Q: What is the starting design, and how does it sit on its target?

A: It is a nanobody against the serine/threonine-protein kinase RsbW from Bacteroidales, possibly a single domain of it. Structures and changes in binding all come from computer prediction, with nothing measured at the bench.

Target: MDKLEFSIASEIGNIVKVENFIDYFSDVYNVEPDVFGKISLCVIEAVNNAILYGNKLDSSKYVKFLVYEEEKRLFVAVKDEGEGFDYSYIPDPTLPDNIEKDAGRGLYLMKTLSDDLIFEDGGSKVTMVFNL

Starting nanobody: QVQLVESGGGLVQPGGRLRLSCAASGFTDGDFPMQWYRQSPGTERELVAAILSFGDFTDYGDSVKGRFTISRDNAKTTVYLEMNSLKPEDTATYYCSALQNRRSYWGRGTQVTVSS

Here is the predicted structure of the unmutated complex.
């Protein structure tokens, strides 16, 4: 099956386009409602991170998506044009030392809600995996 | 209430072209994906083309890539399917679909027949 590709300029107003895209590919892959909720939360968090921390609201930079299914697993990749980050440790936001770390909270949510989380390109590409 | 109405089907010779239209009404806004599907007797419906509400994403079935083009008007209430280089294998009932709030809405279909 062909992979779905999509991109948006790094502007907060473009998040509605991402919601439209999530609706479409979730229908293509017959995603169950509870898995849809997890996908929606994870993908929107990944996009927020890409726009705010990766591309730093530079509207000349894009957030790119790749969506595909293999062996009843849905892969959703989100890539920014930033320099990446250290993803070797994702802090637990319930610990006192980590309460103020907004970006770490979103990454922890993605790790908790997805069935697998893969970082590439120094952290500027994240692939979220969901069992279907 | 919610309606999708297809038009533009007909009989055409191989290598010909047709333009299908689908008018959507009864939706609260135009912020939803719309699609064309087709079905021949004895087969399952297959995706032909899809377009998102801003027109910035399109998708096509493998058998129609490069021959068909989906587009959407500025009001987001009408989608079109430009069908070029038509083949007998494109003969089917063509259905318009809209995806809103995790529900698919369907038109009644329009027949396209490609025959010499």
């Amino acid at each position: 099956m062909d992979k779905l590709e999509f991109s948006i300029a790094s502007e907060i107003g473009n998040i509605v386009k991402v919601e439209n895209f999530i609706d479409y590919f979730s229908d293509v892959y017959n995603v169950e409602p509870d898995v849809f909720g997890k996908i929606s939360l994870c993908v929107i968090e990944a996009v927020n991170n890409a726009i705010l921390y990766g591309n730093k609201l530079d509207s000349s930079k894009y957030v790119k998506f790749l969506v595909y299914e293999e062996e009843k697993r849905l892969f959703v990749a989100v890539k920014d044009e930033g320099e990446g980050f250290d993803y070797s440790y994702i802090p637990d936001p319930t610990l006192p030392d980590n309460i103020e770390k907004d970006a770490g909270r979103g990454l922890y949510l993605m790790k908790t809600l997805s069935d697998d989380l893969i970082f590439e390109d120094g952290g500027s590409k994240v692939t979220m995996v969901f069992n279907l | 209430q919610v309606q999708l109405v297809e038009s533009g089907g007909g009989l055409v010779q191989p290598g010909g072209r047709l333009r299908l239209s689908c008018a959507a009404s009864g939706f609260t806004d135009g912020d939803f994906p719309m699609q064309w599907y087709r079905q021949s007797p004895g087969t399952e419906r297959e995706l032909v083309a899809a377009i998102l509400s801003f027109g910035d994403f399109t998708d096509y079935g493998d058998s129609v890539k490069g021959r068909f083009t989906i587009s959407r008007d500025n009001a987001k209430t009408t989608v079109y399917l430009e069908m070029n280089s038509l083949k007998p294998e494109d003969t089917a009932t063509y259905y318009c679909s809209a995806l809103q709030n995790r529900r698919s809405y369907w038109g009644r279909g329009t027949q396209v027949t490609v025959s010499s």

Numbering is sequential along each chain. The nanobody's CDR2 lies against a target helix carrying V16, K17, N20, F21 and Y24, and reaches F6 on a strand. CDR1 touches the target's N20, and CDR3 its D27, V31 and F36. Each trial alters the template, the best nanobody so far.

Q: What does L52F/F57L do in CDR2?

A: The predicted effect is strongly negative, and no reliable pose emerges. In the template, L52 rests on the target's N20, F21 and Y24, and F57 on its F6, F21 and Y24. Exchanging them keeps both hydrophobic, so shape probably matters here.

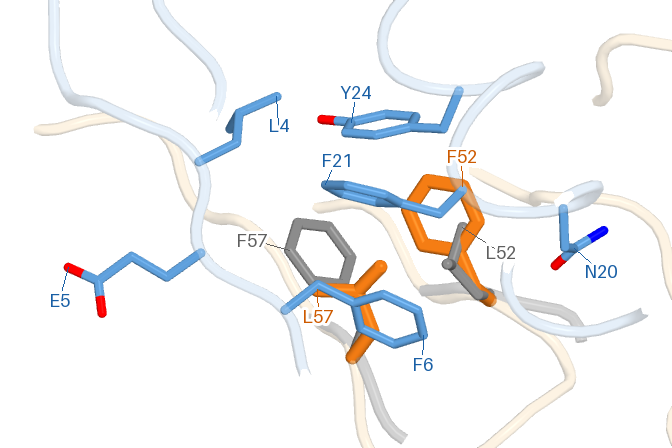
L52F/F57L overlaid on the template's pose near target F6, F21 and Y24, with old side chains gray, new ones orange and target residues blue. Dashes in these pictures mark polar contacts in a single prediction; only those that persist from model to model count as bonds in the text.

Q: And L52Y/R102Y?

A: It is a far poorer predicted binder, with no dependable placement. R102, in CDR3, hydrogen-bonds to the backbone of target V31 and lies against F36. Tyrosine may not reproduce that reach, and another ring at 52 may crowd the helix.

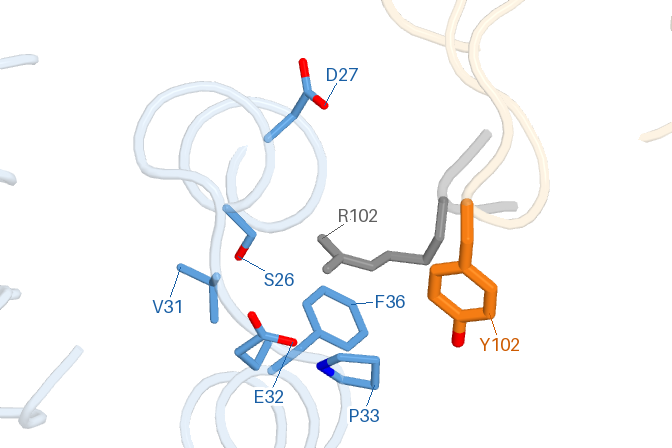
R102Y overlaid on the template's pose near target V31 and F36.

Q: What about A50I/D59S in CDR2?

A: Predicted affinity is much lower, and the pose is uncertain. Both original residues touch target Y24, and D59 also hydrogen-bonds to it. Isoleucine may be too bulky, or serine too short to keep the bond.

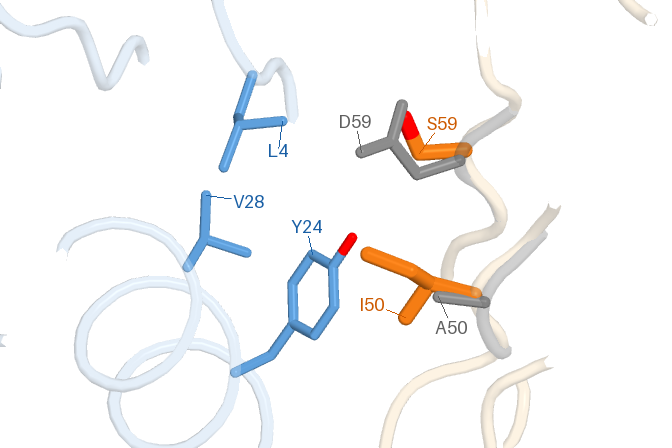
A50I/D59S overlaid on the template's pose around target Y24.

Q: How does Q100R/S104N in CDR3 fare?

A: It is a better predicted binder and becomes the template. S104 only grazes target D27, whereas the longer asparagine hydrogen-bonds to it, its amide suiting the carboxylate. Position 100 has no consistent contact before or after. The new bond is a plausible cause, though neither substitution is tested alone.

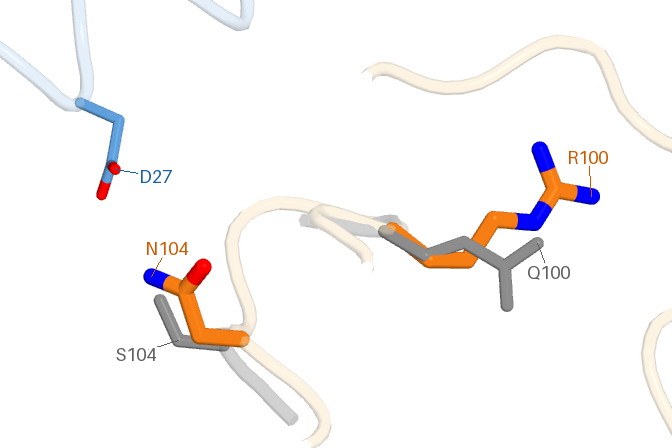
Q100R/S104N with target D27.

Q: What comes of L52F/F54V?

A: The predicted effect is negative and large. F52 meets the same target residues as L52, which in this template include F6. Also in CDR2, F54 covers target V16 and K17, but valine reaches only K17. The backbones of nanobody D31 and S53 lose their hydrogen bonds to target N20, suggesting that the loops sit differently.

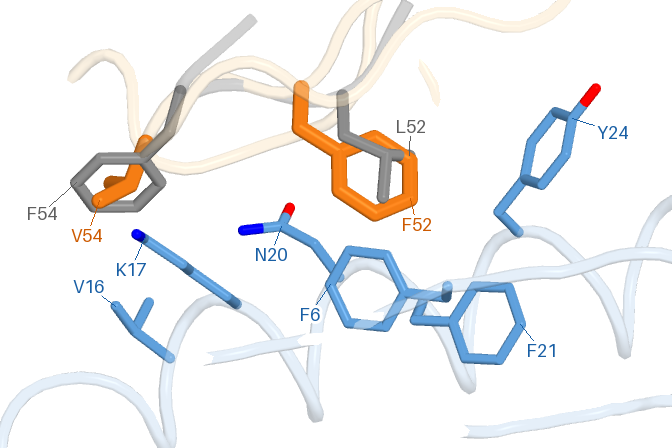
L52F/F54V near target V16, K17, N20, F21 and Y24.

Q: And L52P/F57H?

A: Predicted affinity is far lower, and the model cannot settle on a pose. Proline may distort CDR2 while giving up leucine's packing, and histidine is a smaller, more polar partner for the target's F6, F21 and Y24.

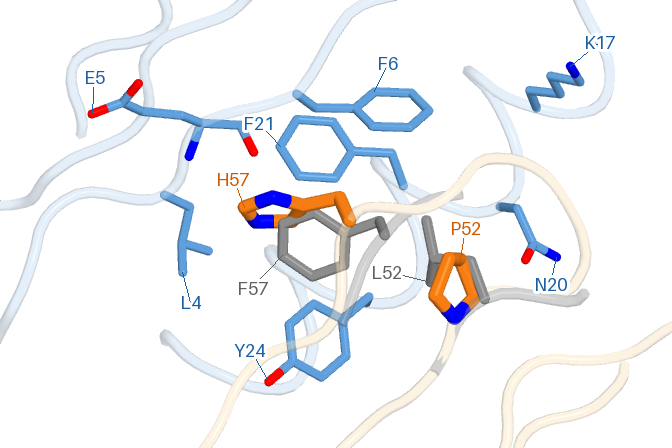
L52P/F57H overlaid on the template's pose near target F6, F21 and Y24.

Q: What happens with P33L/F54D?

A: This is a poorer predicted binder. In CDR1, P33 rests on target N20, but leucine goes to Y24, while nanobody L52 loses F21 and Y24. D54 trades packing on target V16 and K17 for a salt bridge with K17. The larger residue at 33 may displace CDR2.

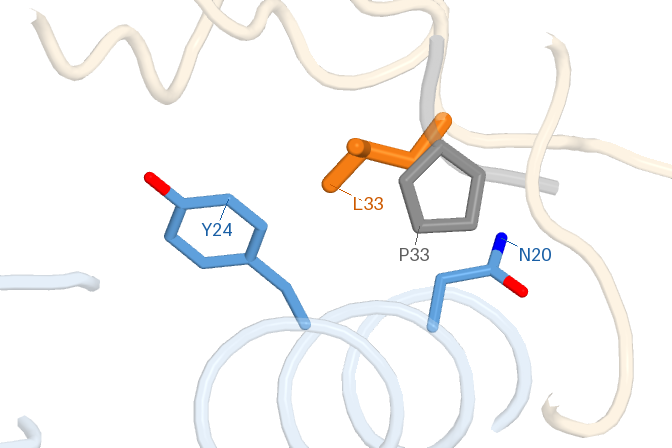
P33L with target N20 and Y24.

Q: What about A50E/L52R?

A: The predicted effect is sharply negative, with no trustworthy pose. Two long, charged side chains replace nonpolar ones that lie against target Y24 and its neighbours. Burying charge among those rings is probably costly.

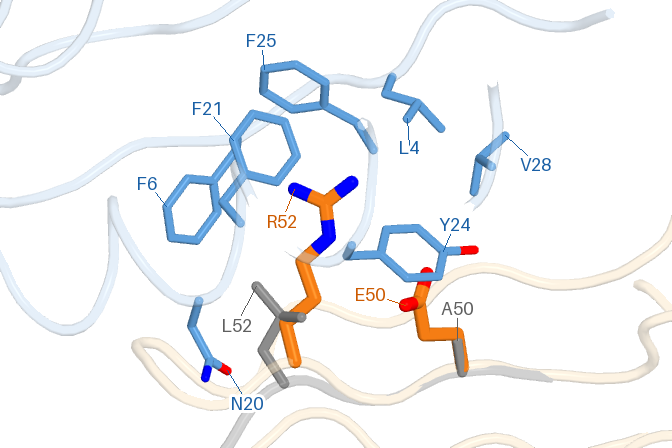
A50E/L52R overlaid on the template's pose near target F21 and Y24.

Q: How does L52I/F54D compare?

A: Predicted affinity is essentially unchanged, and the template stays. Isoleucine, the same size as leucine, keeps target N20, F21 and Y24, though not F6. D54 holds no consistent contact, so the ring at 54 seems dispensable here. Nanobody S53 loses its bonds to target N20, but D31 gains one, perhaps compensating.

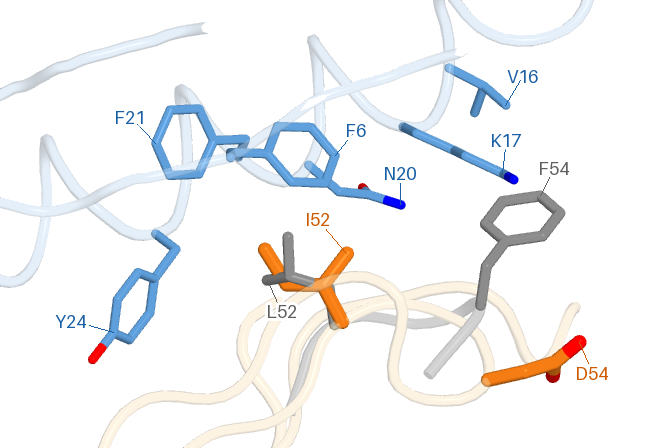
L52I/F54D near target V16, K17, N20, F21 and Y24.

Q: And F54D/L99K?

A: Predicted affinity is lower. D54 forms a salt bridge with target K17. In CDR3, L99 lies against target D23 and D27; lysine keeps D23 and pairs with D27. Meanwhile, target N20 loses its contact with L52 and its bond to the S53 backbone. Exposed salt bridges may be worth too little to offset that.

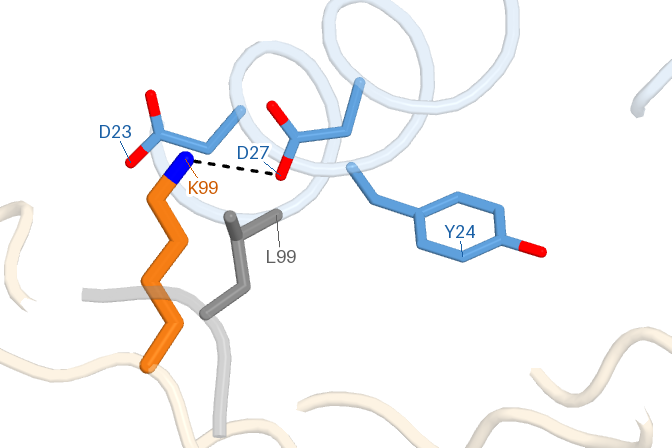
L99K near target D23, Y24 and D27.

Q: What does F32Y/S53G do?

A: The predicted effect is positive, and this becomes the template, retaining Q100R/S104N. CDR1 position 32 only brushes target N20 with either ring. Glycine gives up serine's side-chain bond to N20 but keeps the backbone bond. Nanobody F54 now also touches N20, while D56 loses its salt bridge with target K17. Glycine may let the loop settle closer, though its share of the gain cannot be separated from tyrosine's.

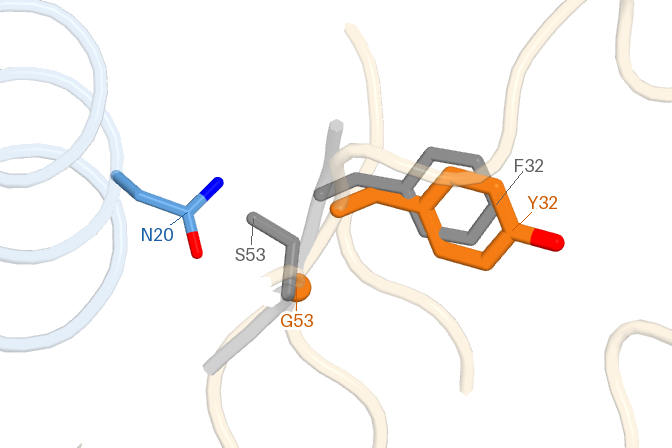
F32Y/S53G beside target N20.

Q: What about P33L/N101F?

A: It is a poorer predicted binder. In CDR3, N101 has no stable contact, while F101 bonds through its backbone to target D23. But L33 again moves from target N20 to Y24, L52 loses F21 and Y24, and G53 loses its bond to N20. The repetition suggests that leucine at 33 unseats CDR2.

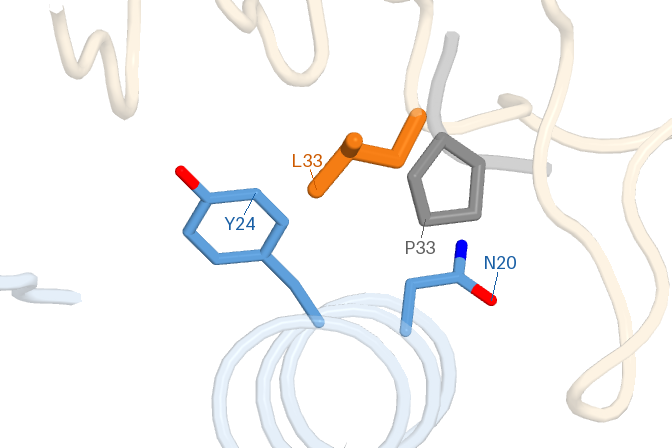
P33L between target N20 and Y24.

Q: And L52I/N101F?

A: The predicted effect is negative. I52 keeps leucine's three target partners, and position 101 has no lasting contact either way. Yet G53 loses its bond to target N20, and F54 leaves V16 and K17. The contacts do not reveal which substitution causes this.

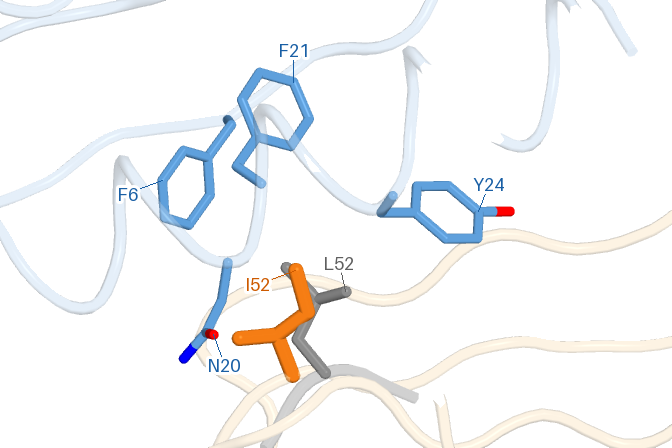
L52I near target N20, F21 and Y24.

Q: How does L99K/N104R fare?

A: Predicted affinity is much lower. K99 adds salt bridges with target D23 and D27, and R104 replaces asparagine's hydrogen bond to D27 with another. However, target N20 loses its backbone bonds from D31 and G53 and its contact with F54. Accommodating two long side chains may pull the other loops out of position.

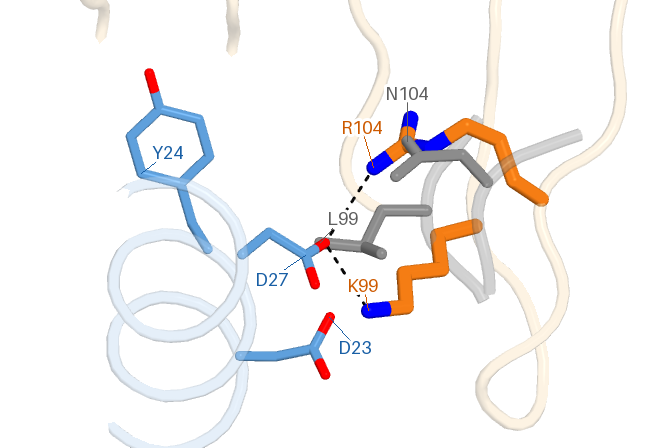
L99K/N104R near target D23 and D27.

Q: What comes of P33L/G53S?

A: The result is a poorer predicted binder. L33 once more goes to target Y24 instead of N20, and L52 loses Y24. The restored serine only grazes target K17, without glycine's backbone bond to N20. Since serine makes that bond in the starting design, leucine is the likelier cause.

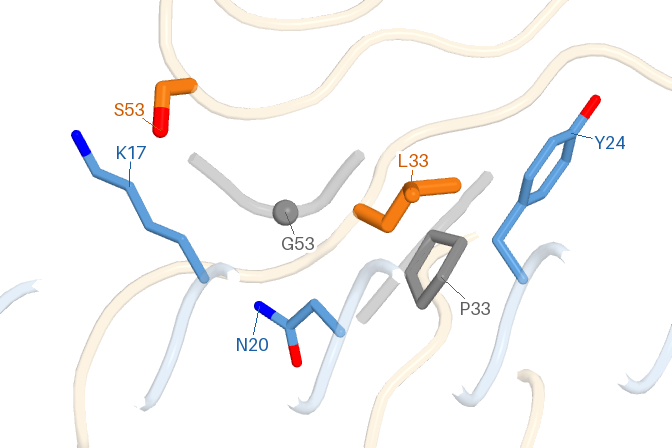
P33L/G53S near target K17, N20 and Y24.

Q: Which design is best overall?

A: The one carrying F32Y/S53G/Q100R/S104N. It is a far better predicted binder than the start, with a confidently modelled interface.

Final nanobody: QVQLVESGGGLVQPGGRLRLSCAASGFTDGDYPMQWYRQSPGTERELVAAILGFGDFTDYGDSVKGRFTISRDNAKTTVYLEMNSLKPEDTATYYCSALRNRRNYWGRGTQVTVSS

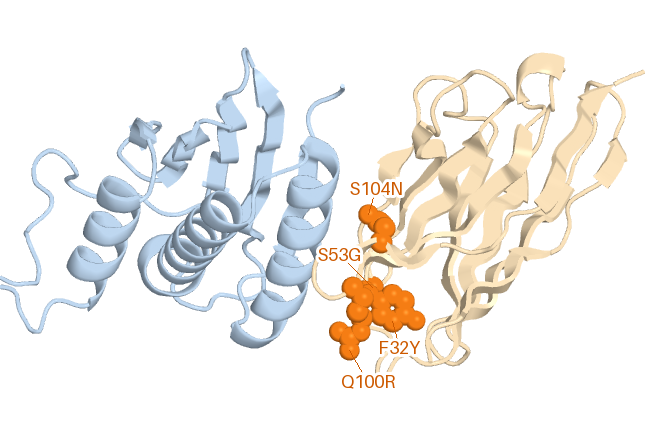
The final complex, with the target pale blue, the nanobody pale orange and the side chains that differ from the start as orange spheres.

Q: What does this target want from a binder?

A: The predictions favor a close nonpolar fit to the target's F6, F21 and Y24: a small residue at nanobody position 50, leucine or perhaps isoleucine at 52, and phenylalanine at 57, with D59 hydrogen-bonding to Y24. They favor holding target N20 with P33 and the backbones of D31 and G53. In CDR3, they favor L99 and the neutral N104 against target D27, with R102 on target F36.

Designs fare worse with a ring, proline or arginine at 52, leucine at 33, or lysine at 99, although each is tested only alongside another substitution. Extra salt bridges bring no predicted gain where the hold on target N20 loosens.